# Interface mutations in a minibinder against a Flavobacteriales DUF493 protein

Target, a DUF493 domain-containing protein from Flavobacteriales: MEEFEGLKVQLEQTDFPQVYFFKFIVPNKNDNVARVSALYSSDTQVQMKPSSSGKFISMSAKQVMLSADEIISIYKKASAIEGIISL

Starting design, a 90-residue minibinder: NEEEEDEEIIEILAEDEFLMNIIRLAMKNPSNRKRFSEKIKKAGSDGFSKEDVVYKMFLIFLSRISTSLSKKIKKRLAKLLAKEFLKELQ

The site covered the target's strands and C-terminal tail. It offered hydrophobic side chains (Phe21, Ile25, Phe56, Ile85, Leu87), the basic Lys23 and Lys49, and a loop bearing Ser51 and Ser53. The starting binder met the strands with helices 1 and 2, while the loop after helix 4 lay along the tail. All structures and binding outcomes here were inferred by computation, and none was measured.

## The target's strands and tail

Round 1 applied E8L/F18E/I65V to the starting design, and computed binding fell sharply. Binder Glu8 had hydrogen-bonded to target Ser51 and Ser53, Phe18 had rested against target Phe21, Lys23 and Leu87, and Ile65 had only grazed the tail. The variant could not be placed reliably. Lost hydrogen bonds and a charge introduced on a largely nonpolar patch were both plausible causes.

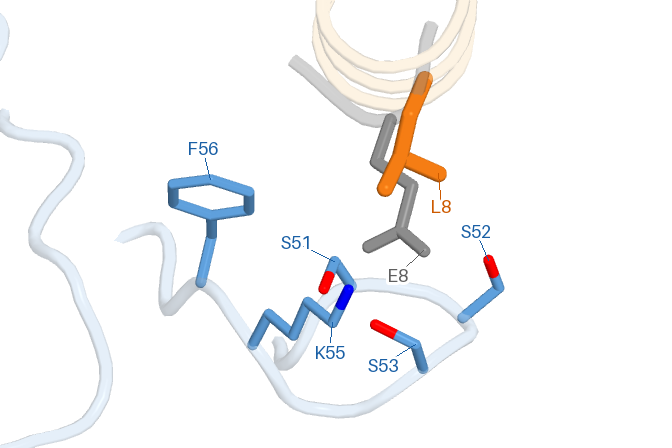
E8L overlaid on the earlier pose near target Ser51 and Ser53, with the old side chain gray, the new one orange and target residues blue. These views use one predicted model apiece and draw its polar contacts as dashes; only those that persist from model to model count as bonds in the text.

In round 2, E8D/F18E/L69A underperformed the start in silico. Aspartate kept the charge of binder Glu8 but had less reach toward the target serines, and alanine removed most of the side chain that had met target Ile85. The binder's Phe18 ring was again missing. No dependable pose emerged to help separate these effects.

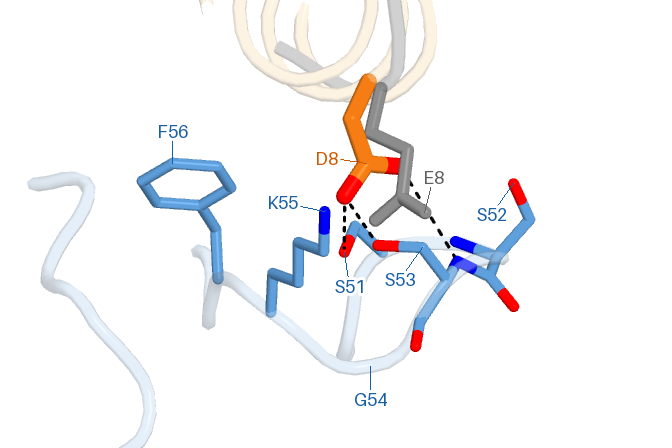
E8D beside the target segment from Ser51 to Phe56.

I9V/E15Q/F18M came out far behind in the prediction in round 3. Binder Ile9 had touched target Phe56 and Ile85, and binder Glu15 had formed a salt bridge with target Lys49. Although each mutation was fairly conservative, together they removed a methylene group, a charge and an aromatic ring, which may explain why the binding mode became uncertain.

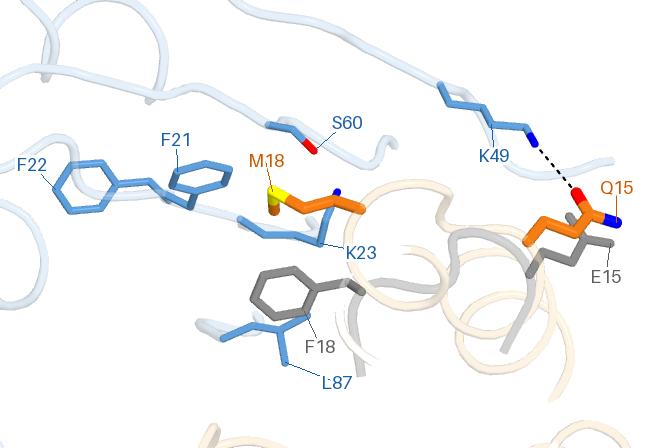
F18M and E15Q with target Phe21, Lys23, Lys49 and Leu87.

Round 4, L13V/F18E/S66Q, was greatly inferior by the score. Binder Leu13 had lain against target Ile25 and Leu87, and binder Ser66 had hydrogen-bonded to the backbone of target Ser86. The complex was left poorly defined. Shortening the leucine while replacing binder Phe18 probably thinned the hydrophobic center of the interface.

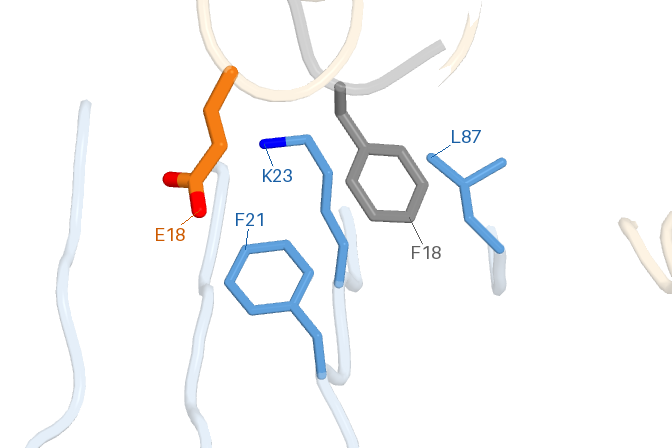
F18E overlaid on the earlier pose, with target Phe21, Lys23 and Leu87.

The single mutation D16K lowered computed binding steeply in round 5. Binder Asp16, at the start of helix 2, had formed a salt bridge with target Lys23. Lysine would have turned that attraction into repulsion, a likely reason why no convincing pose remained.

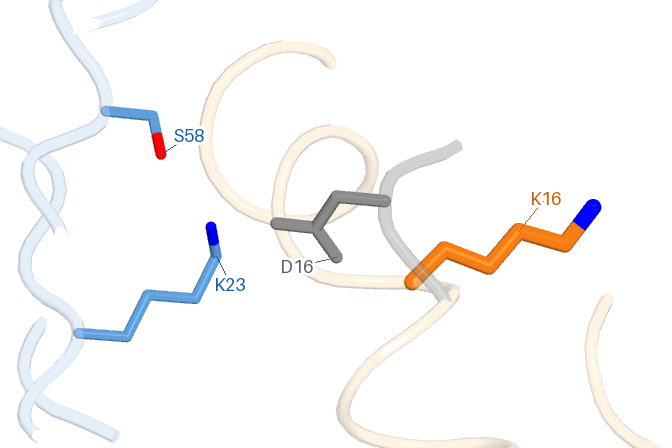
D16K superimposed on the earlier pose near target Lys23 and Ser58.

In round 6, E5I/I9R/F18Y underperformed by a wide margin in silico. Binder Glu5 and Ile9 had both leaned on target Phe56. Arginine brought a long, charged side chain to a hydrophobic position, and tyrosine added a polar hydroxyl to binder residue 18. Either might have been costly, but the new contacts could not be established.

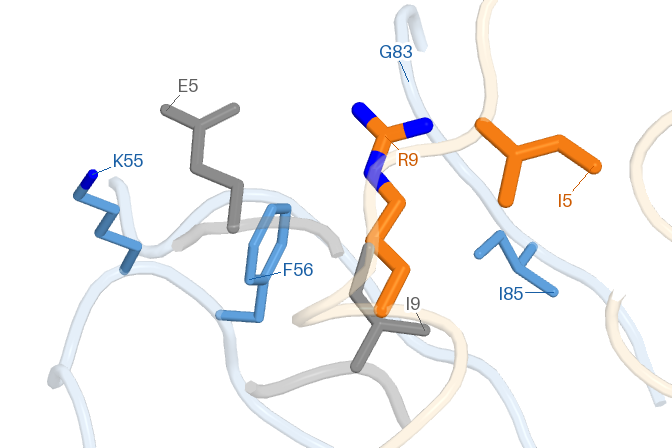
I9R and E5I with target Lys55, Phe56 and Ile85.

## The edges of the interface

Round 7 introduced S31K, which left computed binding essentially unchanged and was not retained. Neither serine nor lysine at this position in binder helix 3 made a lasting contact with the target.

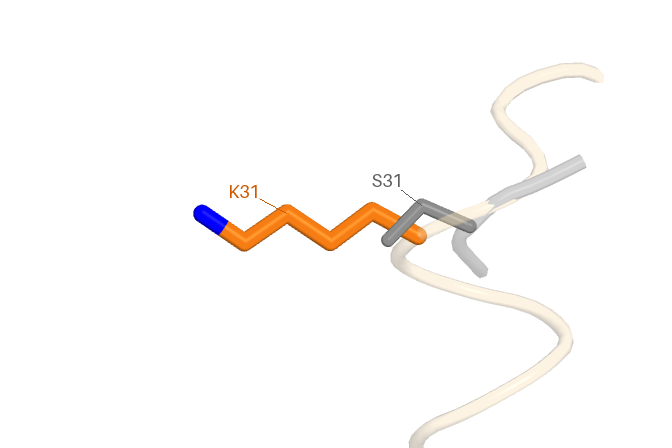
S31K, with no target residue near enough to be drawn.

E8M/S66V/L69W, in round 8, came out about level with the start in the prediction. Binder Met8 touched target Ser53 without the former hydrogen bonds, and Val66 stayed against target Leu87. Binder Trp69 covered target Ile85 and Leu87 and hydrogen-bonded to the Ser86 backbone, which binder residues 66 and 68 had released. The pose shifted, and binder Glu15 replaced Asp16 as the partner of target Lys23. Gains and losses apparently balanced, and the variant was set aside.

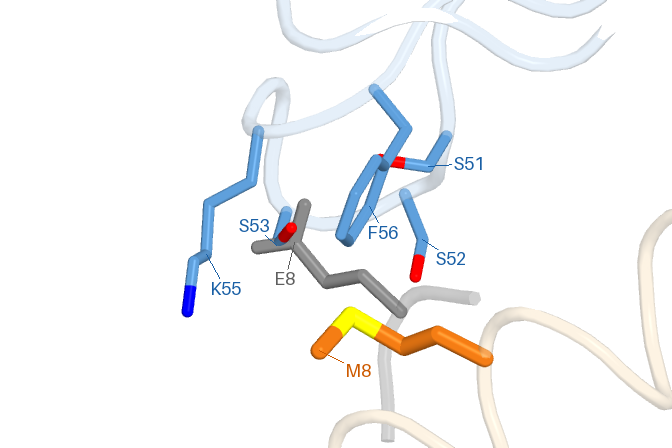
E8M beside target Ser51, Ser53 and Phe56.

Round 9, E5K/K39G/K75E, was inferior by the score. Of the mutated residues, only Glu5 had consistently touched the target, at Phe56, and the variant had no trustworthy placement. The new lysine may have been repelled by target Lys55, or glycine may have loosened binder helix 3. The starting design was still the running best.

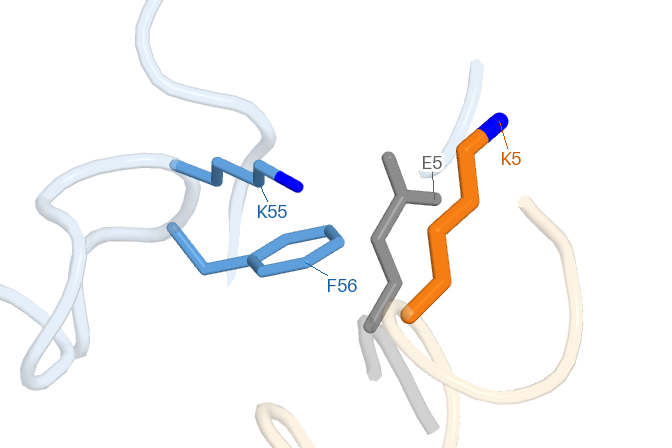
E5K with target Lys55 and Phe56.

## The target's N-terminal helix

In round 10, R64Q greatly outperformed the start in silico and became the running best. Arg64, in binder helix 4, had lacked a stable partner on the target. Gln64 hydrogen-bonded to target Gln10 and made a backbone-to-backbone hydrogen bond with target Leu7. A shorter, neutral amide probably let this part of the binder settle against the target helix.

Contacts also changed farther away. Binder Glu17 paired with target Lys62, Asn21 reached target Phe21, and Glu15 took over the salt bridge to target Lys23 from Asp16.

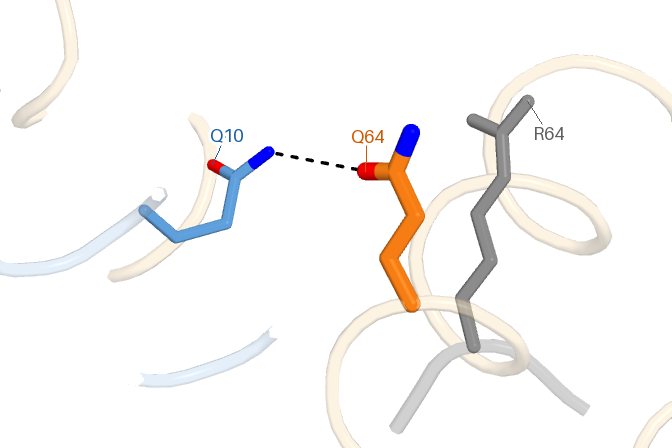
R64Q beside target Gln10.

Round 11 added S31K/F61Y/K79E, and computed binding went up, so all three were carried forward. Binder Tyr61 lay against target Gln10 as phenylalanine had, residue 31 still only brushed target Gln13, and residue 79 made no persistent contact. Elsewhere, binder Glu8 and Ile9 gained packing with target Phe56. Contacts at the mutated positions did not explain the gain.

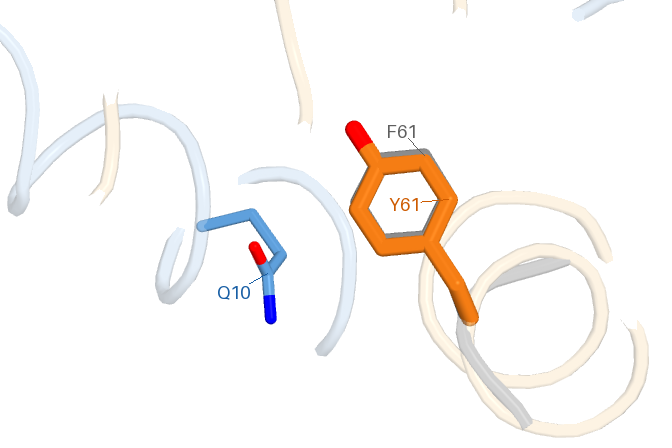
F61Y beside target Gln10.

I22L/N29G/S68P, in round 12, came out far behind the running best in the prediction. Binder Leu22 lost the contact that isoleucine had made with target Leu87. Gly29 gave up a hydrogen bond to target Gln10, and Pro68 one to the backbone of target Ser86. Binder Leu25 moved from target Tyr20 to Gln10 and Leu11, evidently without making up for these losses.

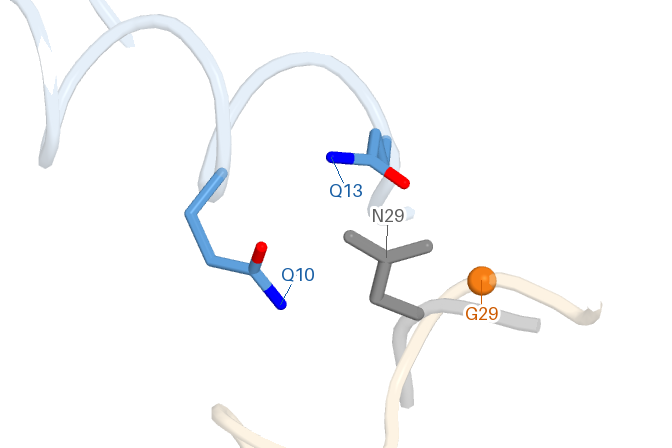
N29G with target Gln10 and Gln13.

## Binder helices 1 and 4 and their adjoining loops

Round 13 changed one residue, I9M, and computed binding dropped steeply. Binder Ile9 had sat against target Phe56 and Ile85, whereas the methionine variant found no reliable pose. Because methionine is also nonpolar, the position seemed to depend on isoleucine's size and branched shape, consistent with the earlier variants containing valine or arginine.

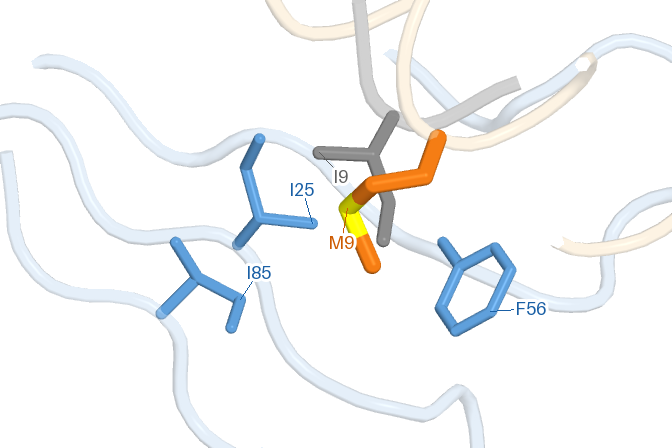
I9M among target Ile25, Phe56 and Ile85.

In round 14, E8Y/F18E/N32T was far inferior by the score. The replaced residues had served separate regions: Glu8 bonded to the target's serine loop, Phe18 covered the patch around target Phe21, and Asn32 hydrogen-bonded to target Gln10. As in every variant carrying F18E, the binder's position was unresolved, although that mutation was never tested alone.

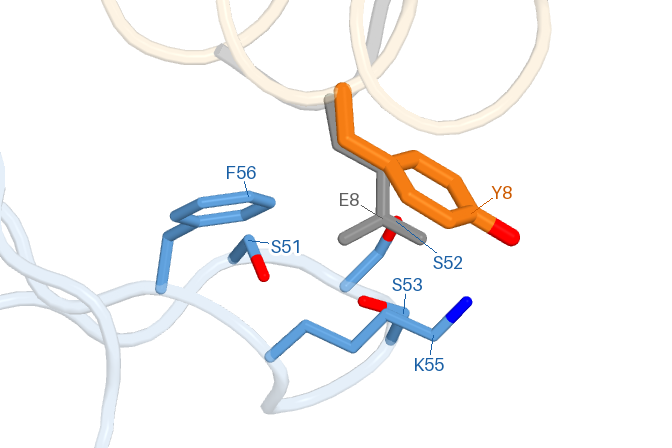
E8Y near target Ser51, Ser53 and Phe56.

Y61V alone underperformed heavily in silico in round 15. The binder's tyrosine had pressed against target Gln10, but valine kept no regular contact, and binder helix 1 lost interactions with target Lys23, Ser52 and Phe56. Since phenylalanine had also reached Gln10, an aromatic ring probably spanned a gap that valine could not.

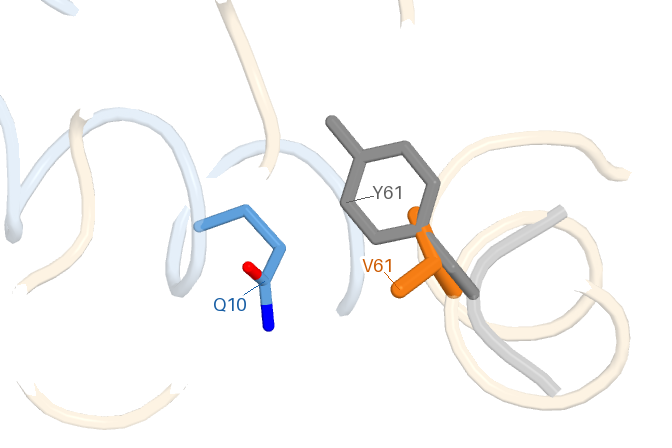
Y61V with target Gln10.

Round 16, I12E/E15K/S68F, sent computed binding far down. Binder Ile12 had nestled among target Ile25, Lys49, Ser51, Phe56, Ile57 and Ser58, of which glutamate retained only Ile25. Binder Lys15 exchanged the salt bridges with target Lys23 and Lys49 for a positive charge close to Lys49. Binder Phe68 reached target Glu3 and Phe4 but lost the bond to Ser86. Poorer packing and charge repulsion probably both contributed.

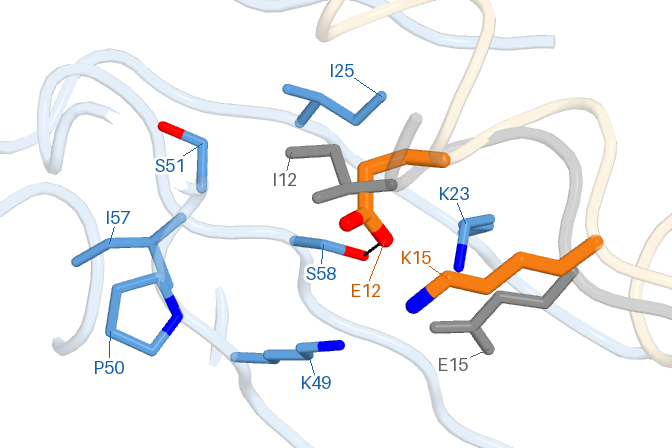
I12E and E15K with target Lys23, Ile25, Lys49 and Ser58.

In round 17, I12L/S68T/S70P came out ahead in the prediction and became the running best. Binder Leu12 kept the backbone hydrogen bond to target Lys23 and the packing with Ile25, Lys49, Ser51 and Ser58. Thr68 preserved a hydroxyl and the bond to target Ser86, while Pro70 just skimmed target Ile85 and may have stiffened the binder loop. Binder Glu5 gained a salt bridge with target Lys55, and Glu8 a hydrogen bond to the backbone of target Ser53. No single mutation could be credited.

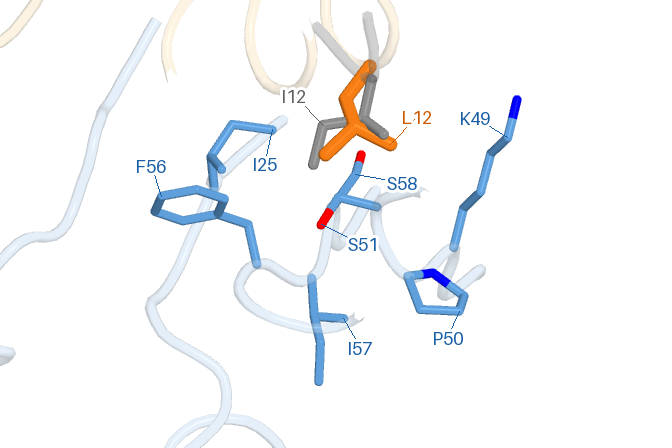
I12L among target Ile25, Lys49, Ser51 and Ser58.

I65Y/S66Q/T67V, in round 18, was inferior to the running best by the score. Binder Tyr65 still touched target Leu7 and Gln10 but traded Leu87 for Gly6. The hydrogen bond from binder residue 66 moved from the backbone of target Ser86 to that of Leu87. Val67, lacking threonine's hydroxyl, no longer bonded to target Glu3. The salt bridge to target Lys55 also disappeared, suggesting a disturbance beyond the mutated segment.

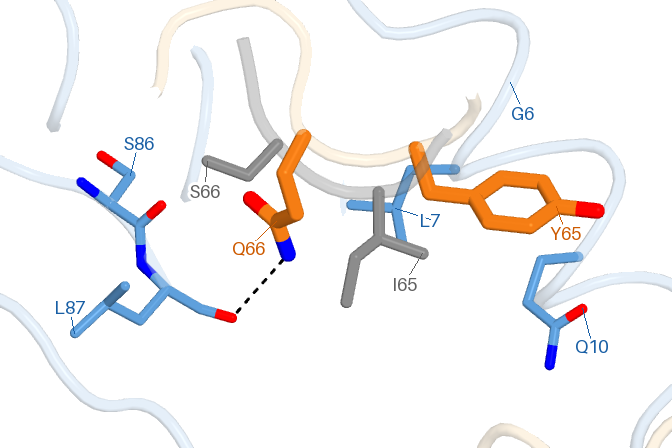
I65Y and S66Q with target Gly6, Leu7, Gln10, Ser86 and Leu87.

## The whole interface

The best design overall came from round 17 and carried I12L/S31K/F61Y/R64Q/S68T/S70P/K79E. It far outperformed the start in silico, and its interface was predicted with confidence.

Final design: NEEEEDEEIIELLAEDEFLMNIIRLAMKNPKNRKRFSEKIKKAGSDGFSKEDVVYKMFLIYLSQISTTLPKKIKKRLAELLAKEFLKELQ

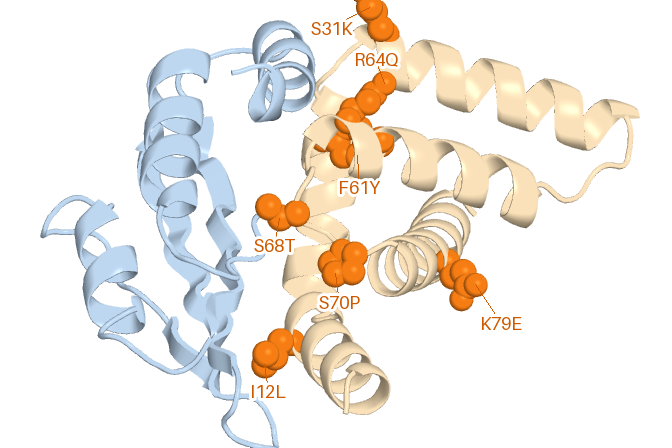
The final complex, with the target pale blue, the binder pale orange and side chains that differ from the start as orange spheres.

Against the target's strands and tail, the predictions favored closely fitted hydrophobic binder residues: isoleucine at 9 and leucine or isoleucine at 12. Leu13, Phe18 and Ile22 also appeared worth keeping, though they were only changed in combination. Around this center, acidic binder residues at 5, 15 and 17 matched target Lys55, Lys23 and Lys62, and binder Glu8 bonded to the serine loop.

At the target helix, the predictions preferred glutamine to arginine at binder position 64 and an aromatic ring at 61, each supported by a single mutation. Both met target Gln10, as did binder Asn29, Asn32 and Ile65. Small hydroxyl-bearing residues at binder positions 66 to 68 suited target Glu3 and the Ser86 backbone.

Lower computed binding accompanied lysine at binder positions 5, 15 or 16, charge at the hydrophobic positions 9, 12 or 18, and a small side chain at 61. At position 9, even the nonpolar methionine was strongly disfavored in the prediction.